# Mutations in a minibinder against a DUF86 domain-containing protein

The target was a DUF86 domain-containing protein from Gammaproteobacteria.

Target sequence: MVEDVVRNKIRSLMRSLERVRTKIPASADALANDVDLQDIVVINLERAVQQAVDIATYVIADHGLRAPSGMADGFRILSEQGWISDATASSMRAATGFRNIAVHEYDKLNWQIVYAIGTVHLDDFRRYVAELNESSAIRL

Starting binder: MTKKEEISDLVAAIAYLILFKGHDYDKVKPLQEGFSEEARKQVKKMVDFAKENFDKDLSDEENMKAFKEFQELAEKLLKLVLKDLENQ

All structures and outcomes were computed: a prediction, not an assay, settled each comparison.

## Variant 1: A12L

A12L ranked worse than the starting design, the first incumbent. Ala12, in binder helix 1, had rested against the target's Gln112, whereas the leucine variant could not be placed reliably. The larger side chain probably lacked room.

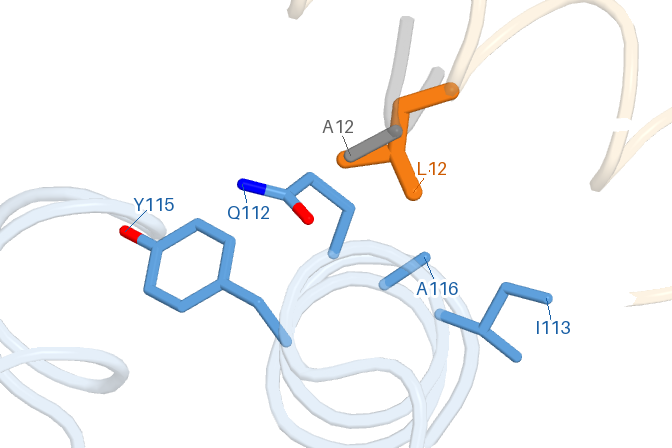
A12L is shown near Gln112 and Ala116, with the old side chain gray, the new one orange and target residues blue. The close-ups each come from a single predicted structure, whose polar contacts are dashed; the description keeps to bonds found in a majority of the models.

## Variant 2: E75D

E75D was predicted to be neutral and was not kept. Glu75, in binder helix 4, had only grazed the target's Asn110. The shorter aspartate formed a hydrogen bond to that residue, but to no evident advantage.

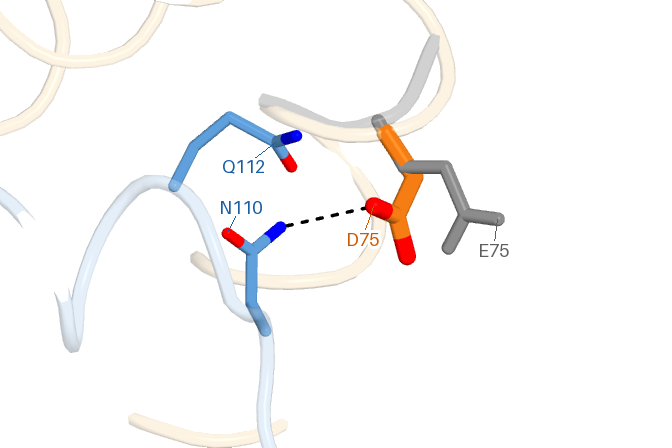
E75D appears beside target residues Asn110 and Gln112.

## Variant 3: A15K

A15K was predicted to be severely damaging. Ala15 of binder helix 1 had lain against the target's Ile113, and with lysine no dependable binding arrangement emerged. A long, charged side chain was presumably hard to accommodate against this nonpolar neighbour.

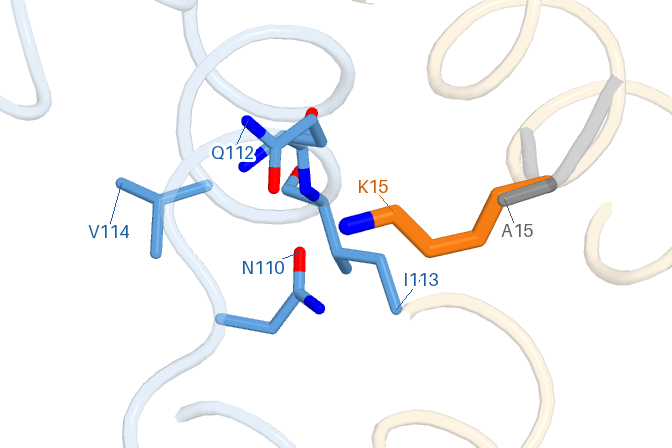
A15K is laid onto the earlier design's pose, near target residues Gln112, Ile113 and Val114.

## Variant 4: D9L/F70L

The pair D9L/F70L ranked worse. Binder Asp9, in helix 1, had touched the target's Ser27 and hydrogen-bonded to its Ala28 backbone, while binder Phe70, in helix 4, had met target Ile113. The variant's placement was uncertain. A leucine side chain offers neither a hydrogen bond nor a broad ring, so either mutation could have been responsible.

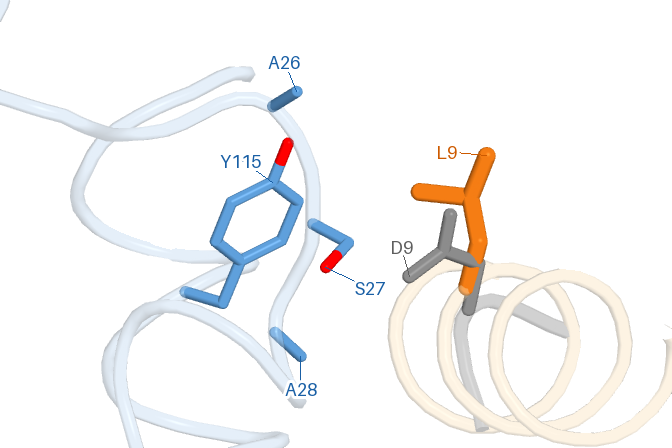
D9L is shown with target residues Ala26, Ser27, Ala28 and Tyr115.

## Variant 5: D9N

D9N was predicted to be highly advantageous and gave the new incumbent. Binder Asn9 kept aspartate's contacts with target Ser27 and Ala28, added a hydrogen bond to the Ala26 backbone and reached Tyr115. An amide can both donate and accept hydrogen bonds, which probably suited this target loop better than a carboxylate. Nearby, binder Lys4 gained a salt bridge to target Asp29, and binder Glu5 settled against Ser27.

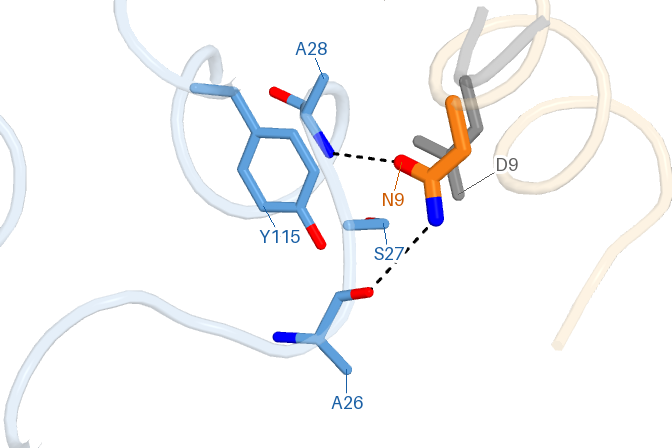
D9N is shown with target residues Ala26, Ser27, Ala28 and Tyr115.

## Variant 6: E75D

With Asn9 in place, E75D ranked better and was carried forward. Both glutamate and aspartate merely brushed the target's Asn110, so the contacts did not explain the gain. The same mutation had been neutral earlier, suggesting that its effect depended on the rest of the binder.

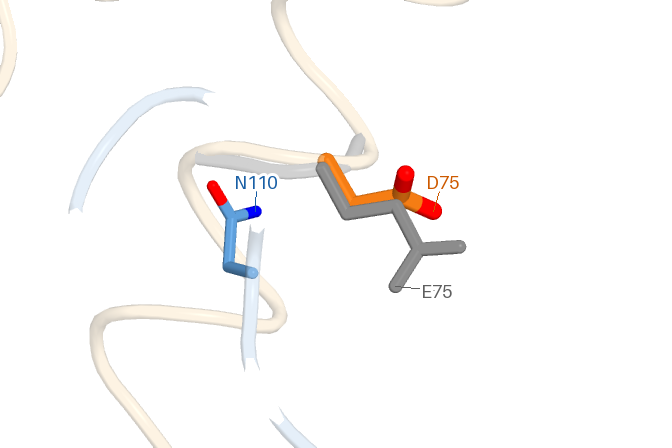
E75D appears beside the target's Asn110.

## Variant 7: F20Y

F20Y was predicted to be strongly deleterious. Phe20, in binder helix 1, had nestled among target Ser91, Ala94, Ile117 and His121. Tyrosine lost Ile117, and binder Lys68 also stopped packing against target Glu105. The added hydroxyl may have displaced the ring from a snug, partly nonpolar site.

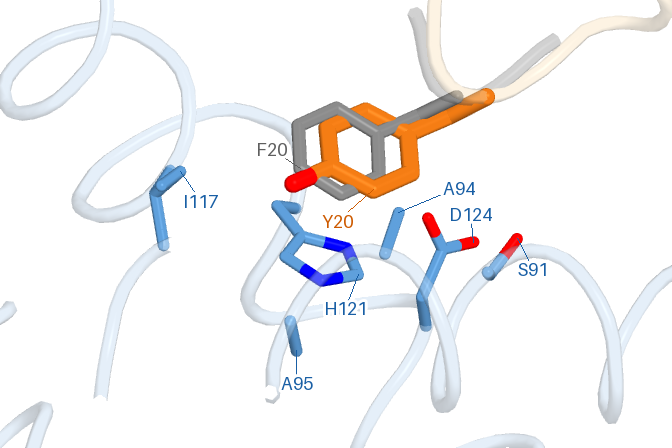
Target residues Ser91, Ala94, Ile117 and His121 are drawn around F20Y.

## Variant 8: Y16L

Y16L ranked far worse than the incumbent. Tyr16 of binder helix 1 had covered target Ala116, Val120 and His121 and hydrogen-bonded to Asp124. Leucine kept only the first two contacts, and binder Ser8 lost its hydrogen bonds to the target's Gln112 and Asp29 backbone. Tyrosine's reach and polar tip seemed to help seat the helix.

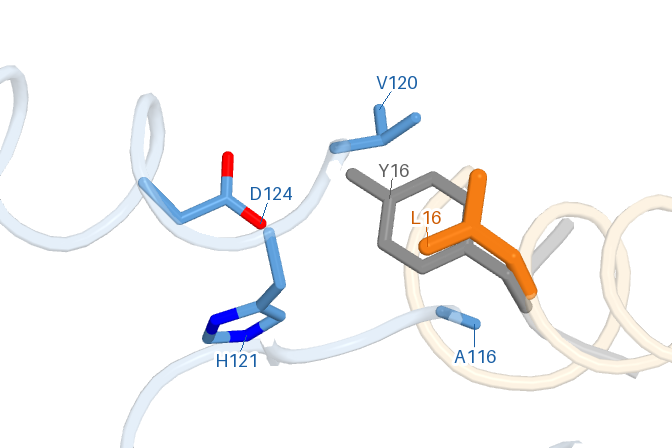
Y16L is shown with target residues Ala116, Val120, His121 and Asp124.

## Variant 9: K21A/F67V

Together, K21A/F67V were predicted to be very damaging. Replacing Lys21, in a binder loop, removed a salt bridge to target Asp124. In helix 4, binder Phe67 had spanned target Gly97, Phe98, Ile101 and Ile113, but valine reached only Gly97 and Ile101. The costs of lost charge pairing and lost packing could not be separated.

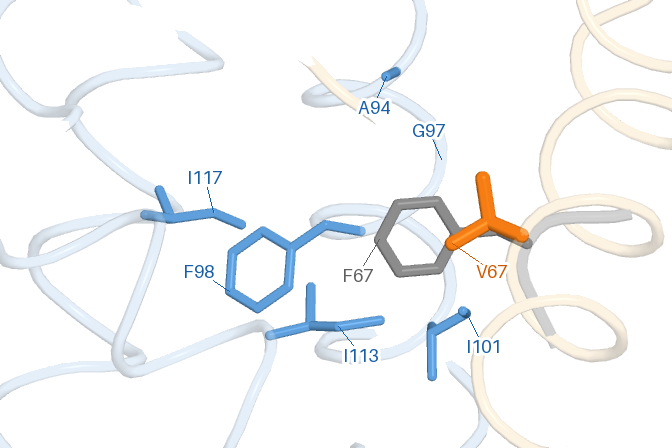
F67V appears with target residues Gly97, Phe98, Ile101 and Ile113.

## Variant 10: F67L

F67L ranked worse. Leucine preserved the contacts with target Gly97, Phe98 and Ile101 but missed Ile113. Hydrophobic character alone was apparently insufficient for a patch this wide.

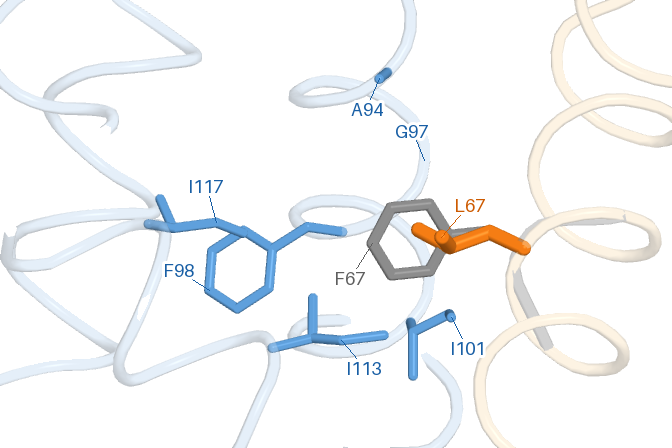
F67L appears with target residues Gly97, Phe98, Ile101 and Ile113.

## Variant 11: A12L

On the incumbent carrying D9N/E75D, A12L ranked far worse. Binder Ala12 had still adjoined target Gln112, and leucine again left the complex without a reliable model. The gains elsewhere had apparently made no extra space here.

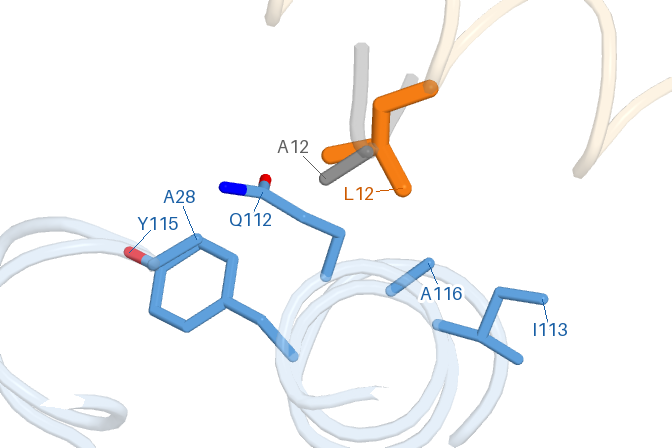
Target residues Ala28, Gln112, Tyr115 and Ala116 are drawn around A12L.

## Variant 12: K4Y/A12T

K4Y/A12T was predicted to be strongly deleterious, and the binder's position became uncertain. Tyrosine could not reproduce the salt bridge from binder Lys4 to target Asp29, while the branched threonine may have crowded target Gln112. Crowding would fit the A12L results, but neither mutation was tried alone.

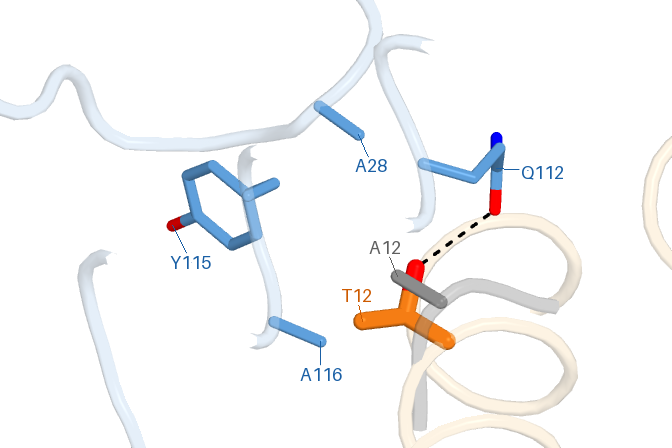
Target residues Ala28, Gln112, Tyr115 and Ala116 are drawn around A12T.

## Variant 13: N63Y

N63Y was predicted to be tolerated, leaving the incumbent unchanged. Asn63, in binder helix 4, had hydrogen-bonded to the target's Thr96 and Arg93 backbone. Tyrosine instead leaned on target Ala72 and Arg93, with a hydrogen bond to the latter. The new packing may have offset the lost bond to Thr96.

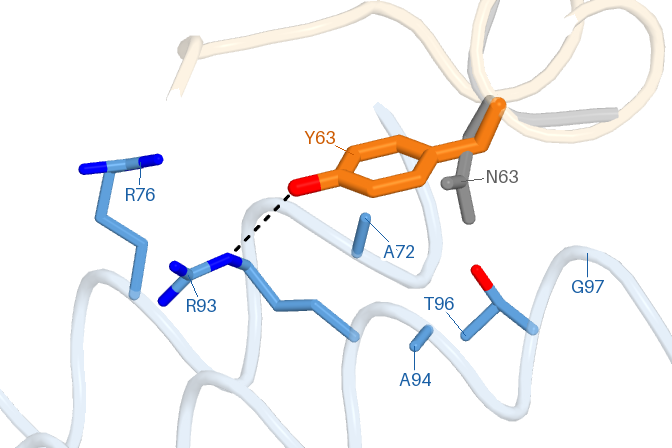
N63Y is shown with target residues Ala72, Arg93 and Thr96.

## Variant 14: F67M

F67M was predicted to be damaging. Methionine retained target Gly97 and Ile101 and picked up Ala94, but gave up Phe98 and Ile113. Every replacement of binder Phe67 lost Ile113, suggesting that the ring was valuable for bridging to that residue.

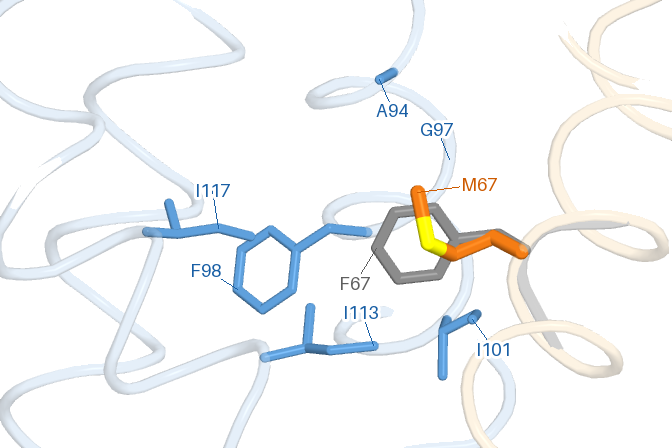
F67M appears with target residues Ala94, Phe98, Ile101 and Ile113.

## Variant 15: N63M/A74T

The combination N63M/A74T was predicted to be beneficial and became the incumbent. Binder Met63 exchanged asparagine's hydrogen bonds for packing against target Arg93 and Ala94. Further along helix 4, Thr74 pressed against target Asn110 and Ile113, which alanine had scarcely reached. Closer packing plausibly helped, although neither mutation could be credited individually.

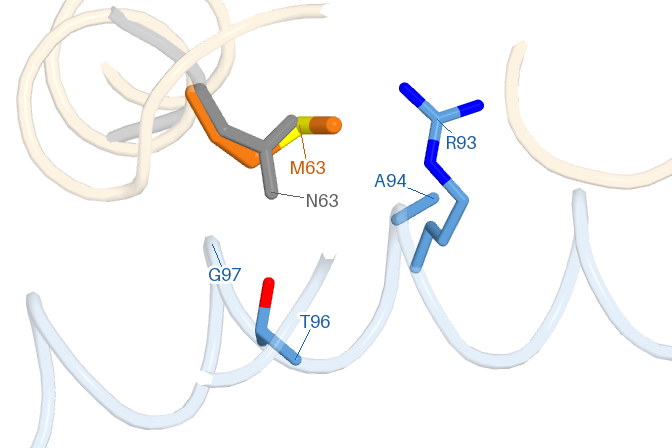
N63M is shown with target residues Arg93, Ala94 and Thr96.

## Variant 16: A12L/D60N

A12L/D60N ranked far worse and yielded no trustworthy arrangement. Asp60, in binder helix 4, had contacted target Gly70 and Met71 and hydrogen-bonded to the backbone of Met71 and Ala72. Asparagine might accept such bonds less well, but A12L had already been damaging alone, so the effect of D60N remained unknown.

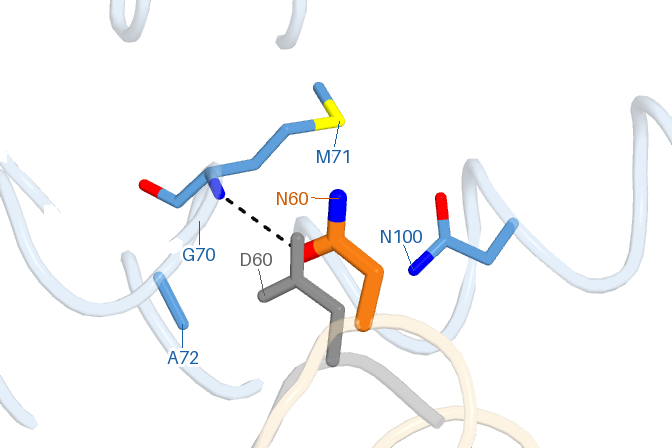
D60N appears beside target residues Gly70, Met71 and Ala72.

## Variant 17: T74Q

T74Q was predicted to be severely deleterious. Binder Thr74 had fitted against target Asn110 and Ile113, but with glutamine the partners could not be positioned with confidence. Since alanine and threonine had both been accommodated, glutamine was probably too long.

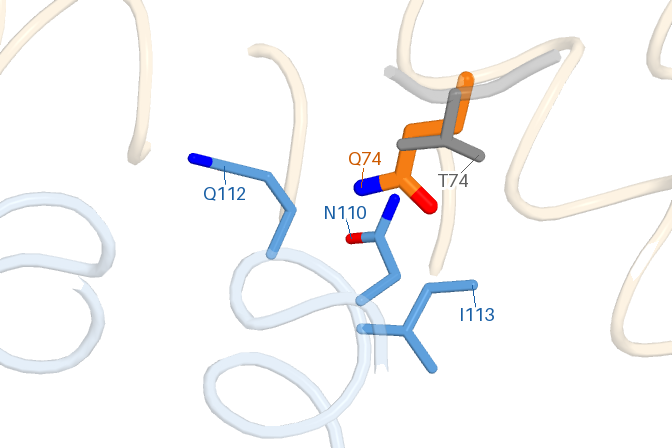
T74Q is shown with target residues Asn110, Gln112 and Ile113.

## Variant 18: F20L

F20L ranked worse. Leucine still touched target Ser91 and His121 but lost the nonpolar Ala94 and Ile117. Tyrosine had also lost Ile117, so the site seemed to prefer a full ring without a polar tip.

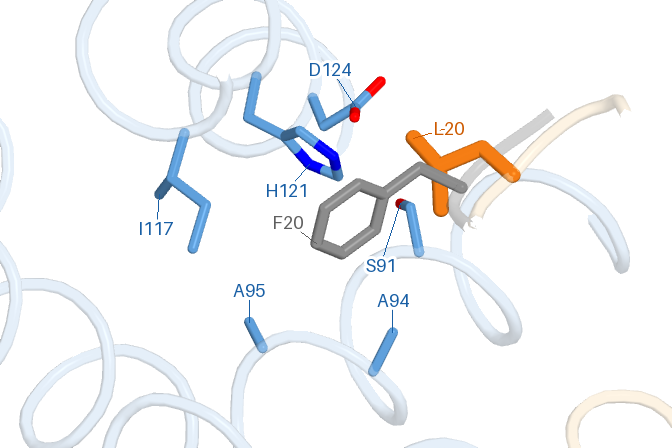
Target residues Ser91, Ala94, Ile117 and His121 are drawn around F20L.

## Variant 19: K21R

K21R was predicted to be neutral and was not adopted. Like lysine, arginine formed a salt bridge with target Asp124 while lying near the positively charged target Arg127. The balance of attraction and repulsion appeared unchanged.

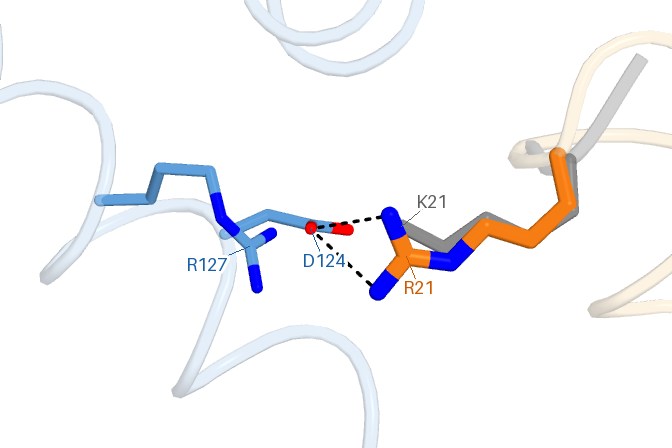
K21R appears beside target residues Asp124 and Arg127.

## The final design

The best design was variant 15, which carried D9N/N63M/A74T/E75D. It ranked far better than the start, and its interface was predicted with confidence.

Final binder: MTKKEEISNLVAAIAYLILFKGHDYDKVKPLQEGFSEEARKQVKKMVDFAKENFDKDLSDEEMMKAFKEFQELTDKLLKLVLKDLENQ

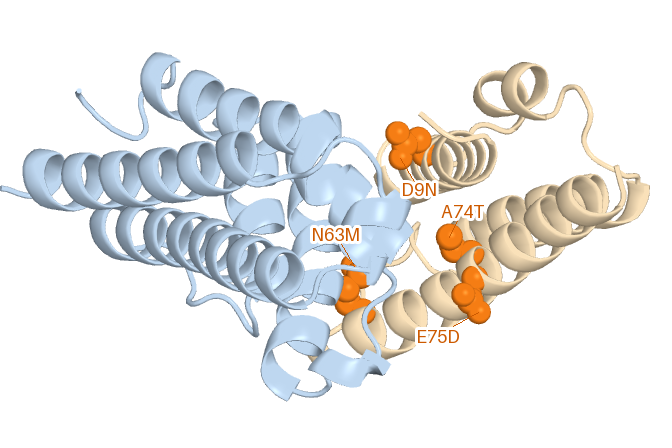
The final complex is shown with the target pale blue, the binder pale orange and side chains that differ from the start as orange spheres.

## What the predictions favored

Two binder helices carried most of the modelled interface. On helix 1, the predictions favored an amide at position 9 to pair with the target's loop backbone, tyrosine at 16 to combine packing with a hydrogen bond to target Asp124, and phenylalanine at 20 to reach target Ile117. Positive side chains at binder positions 4 and 21 paired with target Asp29 and Asp124, although neither charge was removed in isolation.

On helix 4, phenylalanine at 67 best spanned the target's hydrophobic patch around Phe98, Ile101 and Ile113. Methionine at 63 and threonine at 74 were favored as a pair, with position 63 accepting varied chemistry. Aspartate at 75 helped only after D9N, for unclear reasons. Binder Asp60 and Gln71 supplied hydrogen bonds to the target's backbone, but their individual worth went untested.

The predictions argued against enlarging the binder's alanines at 12 and 15, placing a long side chain at 74, adding a hydroxyl to the ring at 20, or trading the aromatic residues at 16, 20 and 67 for aliphatic ones.